# A nanobody series against a Verrucomicrobiota cyclase

The starting design was a 122-residue nanobody that sat across helices and neighbouring strands of a cyclase from a Verrucomicrobiota bacterium. All structures and effects on binding were computed estimates, not measurements.

Target sequence: MTHLAAALKQRQKGDQSIMYILIRHKVTDFAKWKSVYHEHLPARQKAGLKEVHLLRNTENPNEVILLFSVEDLDKAQAFAASDDLRQAMQRAGVSDKPDVYFLE

Starting nanobody: EVQLVESGGGLVQPGGSLRLSCAASGFNMWFGTLAWYRQAPGKGRELVAGITFIDRTNYADSVKGRFTISRDNAKNTLYLQMNSLRPEDTAVYYCAATPKFNSLDEESFQYWGQGTLVTVSS

Computed backbone of the complex, before any changes:
């Protein structure tokens, strides 16, 4: 089996198993974050990411938990790595390293 | 346009240390998978260290315990701390990035820097 064939086979299996992404991060100010998050909706829609839940920690209301459904893994990956999202996160005041879980 | 620019290479004596940096533009390190590769004269390119965006790391056996990969996502910068350097560590070191969430395969890396030379010699 060639290296290319093995890589394609492994990619296909991994891509088919991711249906949701759960993200937890802290923000400096929820109201500011929520405003930027709302404004950025068209970019998430183009990436095939649909909000399933947006939740806040009752013990720390600036800790946000998001559950997204993933319609298209390639688009979601391109969006996540984009400079557009990086700049949006900076504007929104994301203040710690996100925890991210890939779910099926 | 994604650009990756390495710096910090140079000449160092065996047993010395260097810290390599890779500054990214047009790429979001918060959600990127990143790696350092190296290519010694007359040899193929090999993985030195990788870090997924969830901070799972992988090291070549030859550098374990001596090299540490890390990143500063706020600065959009990847690092390689290289300690206890040996002559066999002499190579051009490349920064690489991919938007793929869970792949450290060389073929998955879409973006590459132009490299920084590390020479370990007495």

Residues were numbered sequentially along each chain, not by an antibody scheme. The binder's CDR1 lay against target residues Ala80 and Ala81 and reached Met89, CDR2 met the strand bearing Val100 and Phe102, and CDR3 covered Ile21, Leu73 and Gln77. Salt bridges joined binder Asp55 to target Lys97 and binder Lys100 to target Asp74. Each candidate carried mutations in the binder and was compared with the baseline, the best design up to that point.

## p.Phe101Trp

In CDR3, Phe101 touched target Ile21, Leu73, Gln77, Ala80 and Phe102. The predicted effect of tryptophan on binding was favorable, and this candidate became the baseline. Trp101 kept those contacts and a backbone hydrogen bond to Gln77 while adding target Ala76, suggesting that the larger ring filled this mostly hydrophobic site better.

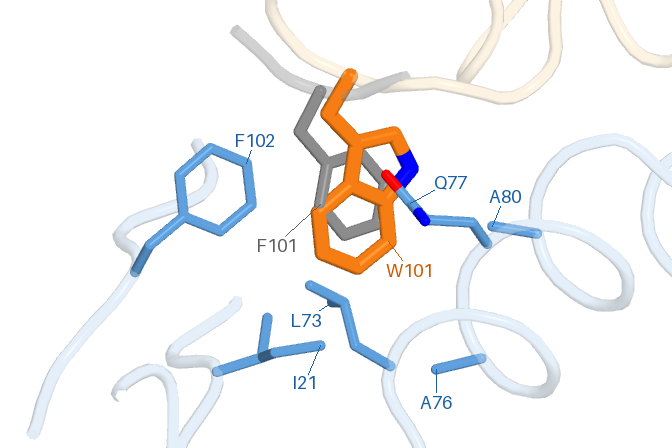
Binder p.Phe101Trp, with the old side chain gray, the new one orange, and target residues including Ile21, Ala76 and Phe102 blue. Here and below, any dashes link polar atoms that lie close in one sampled model; the text goes by what most predictions agree on, which may be fewer bonds.

## p.Phe27Val

Phe27 in CDR1 rested on target Ala81. Relative to the baseline, valine lowered the predicted affinity. It only grazed target Ala81, Asp83 and Arg86, and was probably too short to replace the ring's packing.

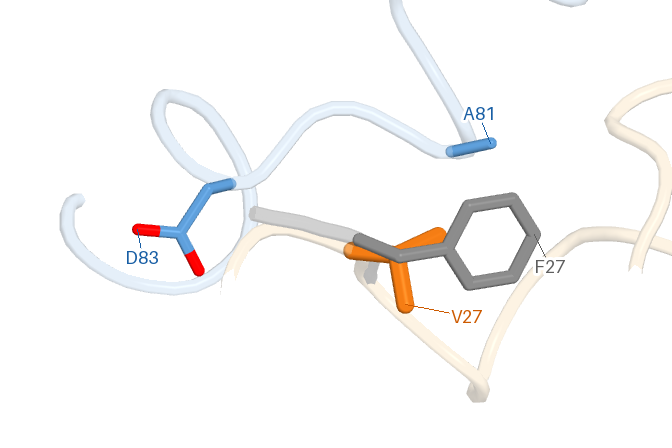
Binder p.Phe27Val beside target Ala81 and Asp83.

## p.Asn58Asp

Asn58 in CDR2 touched target Leu4. On balance, aspartate left modelled binding about the same and was not retained. It had no steady target partner, which suggested that the Leu4 contact mattered little.

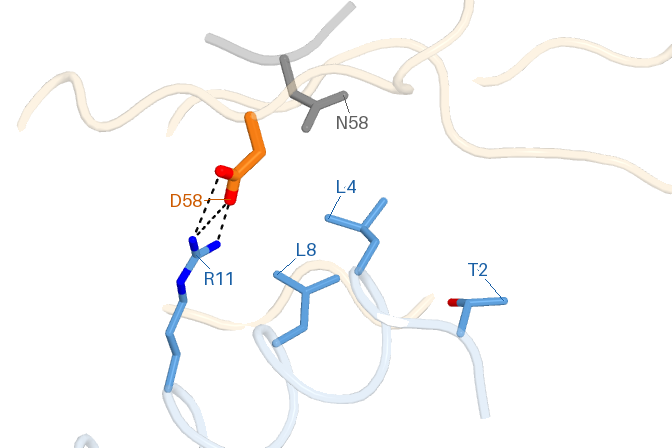
Binder p.Asn58Asp with target Thr2, Leu4, Leu8 and Arg11.

## p.Gly26Ala and p.Phe53Val

Gly26 in CDR1 brushed target Ala81 and Asp83, while Phe53 in CDR2 lay on target Val100 and Phe102. The pair appeared to help predicted binding greatly and entered the baseline. Ala26 settled against Asp83, and Val53 retained only Phe102. Binder Phe31, Ile54 and Pro99 gained target Ile23, Phe102 and Ala81, respectively. Less bulk at position 53 may have let the loops seat more closely, but neither mutation was tested alone.

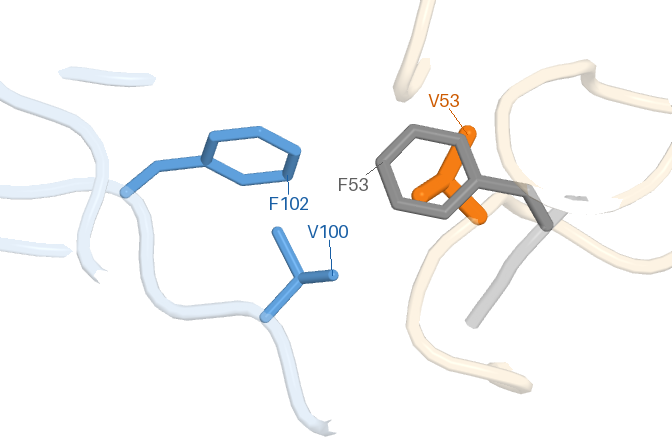
Binder p.Phe53Val beside target Val100 and Phe102.

## p.Ala26Gly and p.Ile54Asn

Binder Ala26 contacted target Asp83, and binder Ile54 contacted target Phe102. The computed effect of replacing both was essentially null, so the baseline stood. Gly26 made only glancing contacts, whereas Asn54 hydrogen-bonded to the backbone of target Val100. The changes may have offset each other, or both may have been minor.

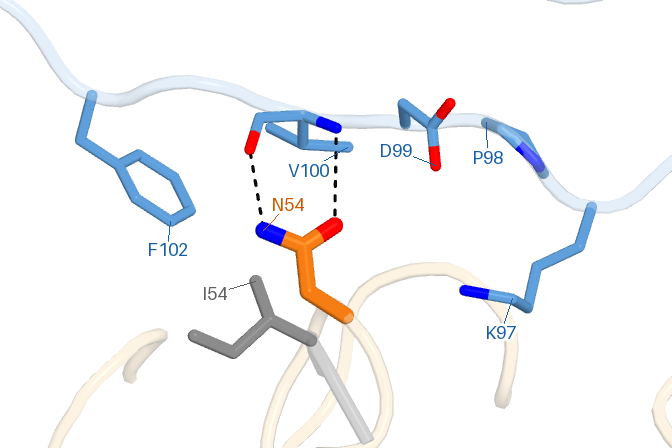
Binder p.Ile54Asn near target Lys97, Val100 and Phe102.

## p.Ala26Tyr

Tyrosine replaced binder Ala26, which lay against target Asp83. Predicted affinity was neither clearly raised nor lowered, and alanine stayed. The ring found no partner beyond Asp83, so extra bulk seemed tolerated but unproductive.

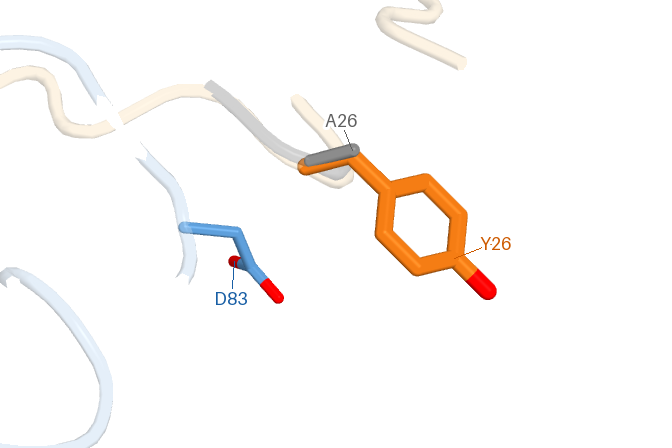
Binder p.Ala26Tyr beside target Asp83.

## p.Val53Phe and p.Pro99Gln

Binder Val53 touched target Phe102, and Pro99 in CDR3 touched target Gln77 and Ala81. The net result was far poorer predicted binding. Phe53 regained target Val100, Gln99 met target Gln77 and Ala78, and binder Ile54 lost target Phe102. Renewed crowding in CDR2, loss of proline's rigidity in CDR3, or both could have been responsible.

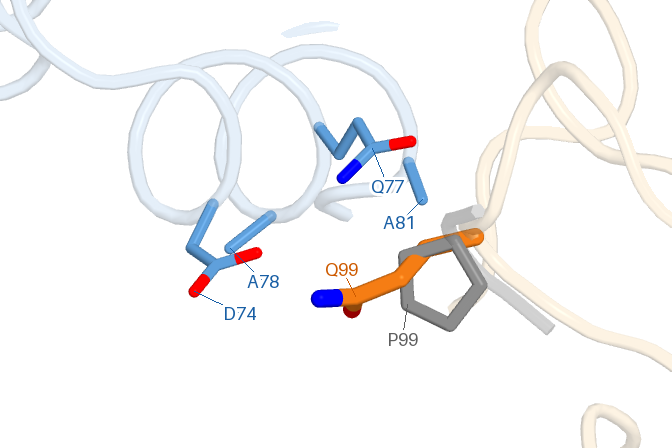
Binder p.Pro99Gln with target Asp74, Gln77, Ala78 and Ala81.

## p.Lys100Tyr and p.Trp101Gln

In CDR3, Lys100 formed the salt bridge to target Asp74, and Trp101 occupied the site around target Ile21 and Leu73. Together, the mutations seemed to hurt modelled binding severely. The pose shifted, with Tyr100 lying against target Asp74 and Gln77 and Gln101 keeping only target Phe102. A charge pair and broad hydrophobic packing disappeared together, so their costs could not be separated.

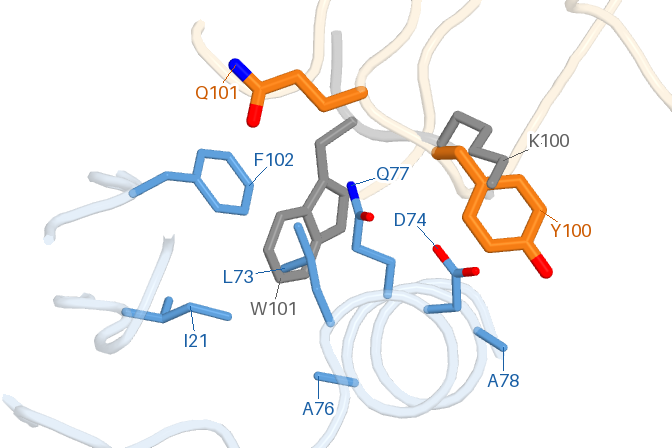
Binder p.Lys100Tyr and p.Trp101Gln near target Ile21, Asp74, Gln77 and Phe102.

## p.Trp101Leu

Binder Trp101, which spanned the target's helix and strands, was next replaced alone. The predicted effect was strongly unfavorable. Leucine preserved the backbone hydrogen bond and contacts with target Gln77 and Phe102, but lost Ile21, Leu73, Ala76 and Ala80. Hydrophobicity without the reach of a large ring was apparently insufficient.

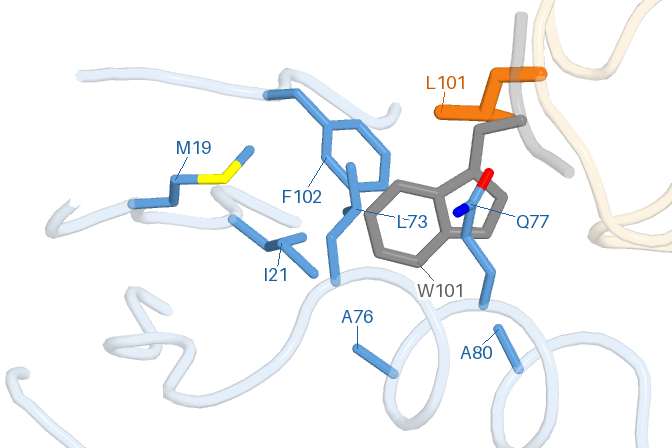
Binder p.Trp101Leu among target Ile21, Leu73, Gln77 and Phe102.

## p.Phe31Arg

Phe31 in CDR1 nestled among target Ile23, Ala80, Leu85, Met89 and Val100. With arginine, predicted affinity fell far below the baseline. The binder could not be placed reliably, plausibly because burying a charge among these nonpolar side chains was too costly.

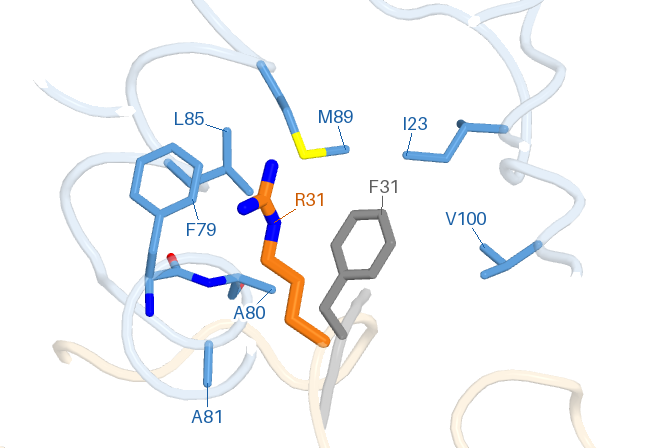
Binder p.Phe31Arg, overlaid on the baseline pose, near target Ile23, Leu85 and Met89.

## p.Phe31Tyr and p.Thr33Gly

Binder Phe31 occupied that same nonpolar patch, while nearby Thr33 had no consistent target contact. The overall result was improved predicted binding, and both mutations were carried forward. Tyr31 kept the ring's partners and added target Pro98. Its longer reach may have helped, as may a loop adjustment permitted by Gly33, which itself remained off the target.

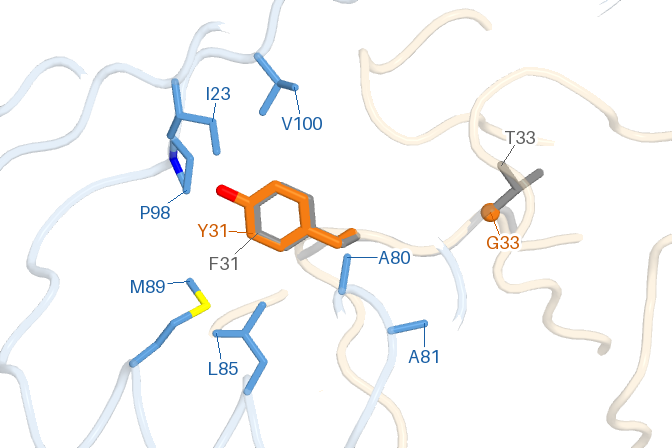
Binder p.Phe31Tyr and p.Thr33Gly with target Ile23, Met89, Pro98 and Val100.

## p.Asn58Asp on the later baseline

In this baseline, binder Asn58 lacked a stable target contact. Aspartate again seemed neutral for predicted binding and was not kept. It also found no partner, consistent with a peripheral position.

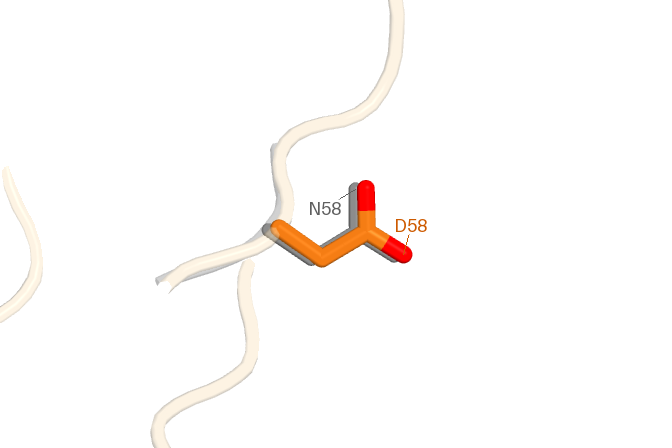
Binder p.Asn58Asp, with no target residue near enough to draw.

## p.Tyr31Leu and p.Asn102Ser

Binder Tyr31 filled the patch around target Leu85 and Met89, while Asn102 in CDR3 skimmed target Gln16, Ile18 and Phe102. The computed effect on binding was highly unfavorable. Leu31 reached only target Ala80, and Ser102 made no lasting contact. Lost aromatic packing was a likely cause, although serine could have contributed.

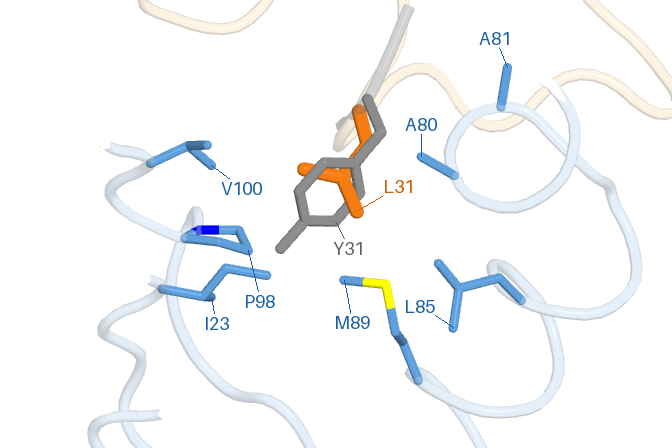
Binder p.Tyr31Leu among target Ile23, Ala80, Leu85 and Pro98.

## p.Phe27Glu and p.Pro99Val

Binder Phe27 and Pro99 rested on target Ala81 and Gln77, respectively. Mutating both sharply lowered the expected affinity. No dependable pose emerged, so contacts could not explain the result. Glutamate may have been repelled by target Asp83, or valine may have altered the shape of CDR3.

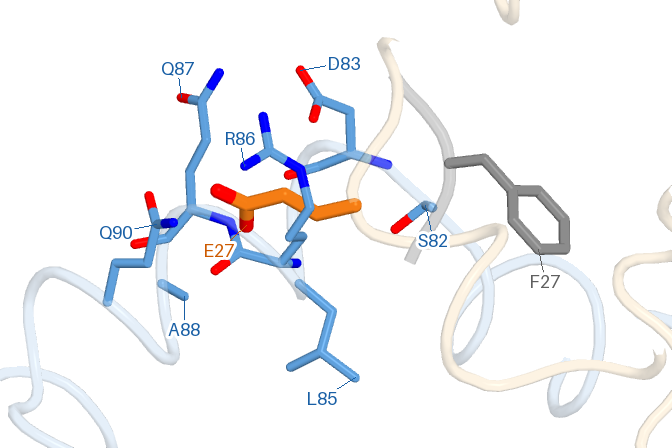
Binder p.Phe27Glu, overlaid on the baseline pose, near target Ser82, Asp83 and Arg86.

## p.Tyr31Leu and p.Asn102Tyr

This candidate changed binder Tyr31, in the target's nonpolar patch, and binder Asn102, lightly touching target Ile18 and its neighbours. The outcome was much poorer modelled binding. In a shifted pose, Leu31 touched only target Ala80 and Val100, while Tyr102 lay against Ile18. Both leucine candidates thus pointed to a need for a ring at position 31, though neither isolated it.

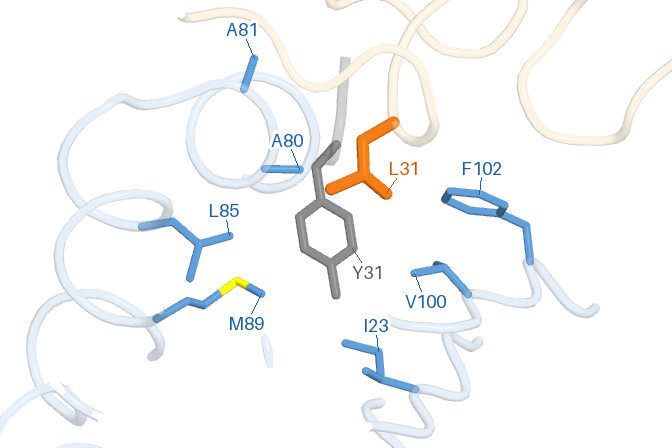
Binder p.Tyr31Leu with target Ala80, Met89, Val100 and Phe102.

## p.Ile54Met and p.Asn102Tyr

Binder Ile54 leaned on target Phe102, which binder Asn102 only brushed. The pair appeared to hurt predicted binding. Met54 contacted target Val100 and Phe102, and Tyr102 contacted target Ile18 and Phe102, so lost contacts did not explain the decline. Ordering a flexible methionine or accommodating tyrosine may have carried a cost.

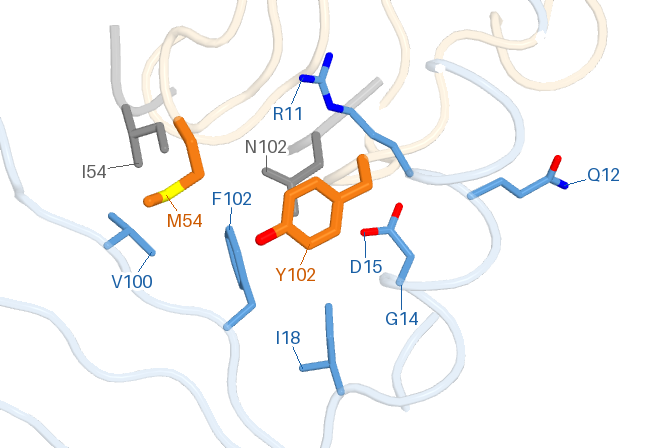
Binder p.Ile54Met and p.Asn102Tyr near target Ile18, Val100 and Phe102.

## p.Asn28Trp

Asn28 in CDR1 hydrogen-bonded to the backbone of target Ala80, shared a main-chain hydrogen bond with Ala81, and touched Arg86. The predicted effect of tryptophan was very unfavorable. No reliable placement was obtained, perhaps because the bulky ring could neither fit so near the helix nor reproduce asparagine's hydrogen-bond geometry.

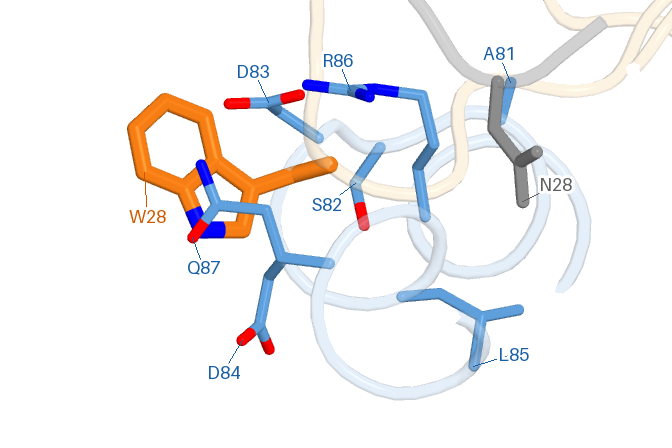
Binder p.Asn28Trp, overlaid on the baseline pose, near target Ala81, Ser82 and Arg86.

## The final design and the target's preferences

The best design combined p.Gly26Ala, p.Phe31Tyr, p.Thr33Gly, p.Phe53Val and p.Phe101Trp. Its interface was modelled confidently, and its predicted binding ranked far above that of the start.

Final nanobody: EVQLVESGGGLVQPGGSLRLSCAASAFNMWYGGLAWYRQAPGKGRELVAGITVIDRTNYADSVKGRFTISRDNAKNTLYLQMNSLRPEDTAVYYCAATPKWNSLDEESFQYWGQGTLVTVSS

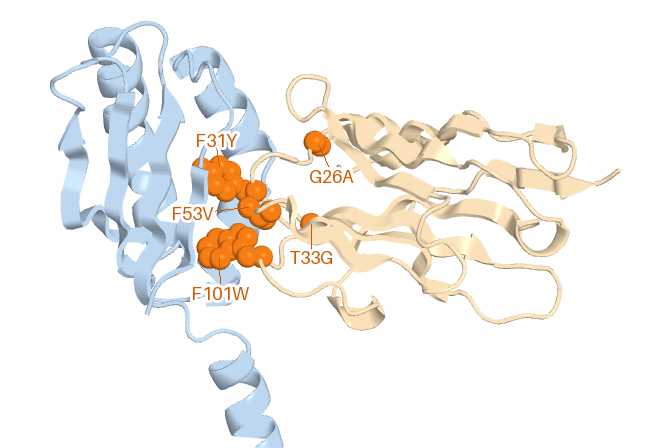
The final complex, with the target pale blue, the binder pale orange, and side chains differing from the start as orange spheres.

The predictions favored two aromatic anchors on the binder: tryptophan at 101, against target Ile21, Leu73 and Ala76, and tyrosine or phenylalanine at 31, against target Ile23, Leu85 and Met89. They also favored a compact, hydrogen-bonding asparagine at 28 and phenylalanine at 27. Support for binder Gly33, Val53, Pro99 and Lys100 came only from paired mutations, and the Asp55 salt bridge was never varied. Binder positions 26 and 58 tolerated the alternatives tried.

The predictions disfavored nonaromatic replacements at either anchor, especially a charge at 31, as well as bulk at 28 and loss of the ring at 27. Added contacts at the margins did not reliably help, and the preferred binders kept both aromatic anchors well seated.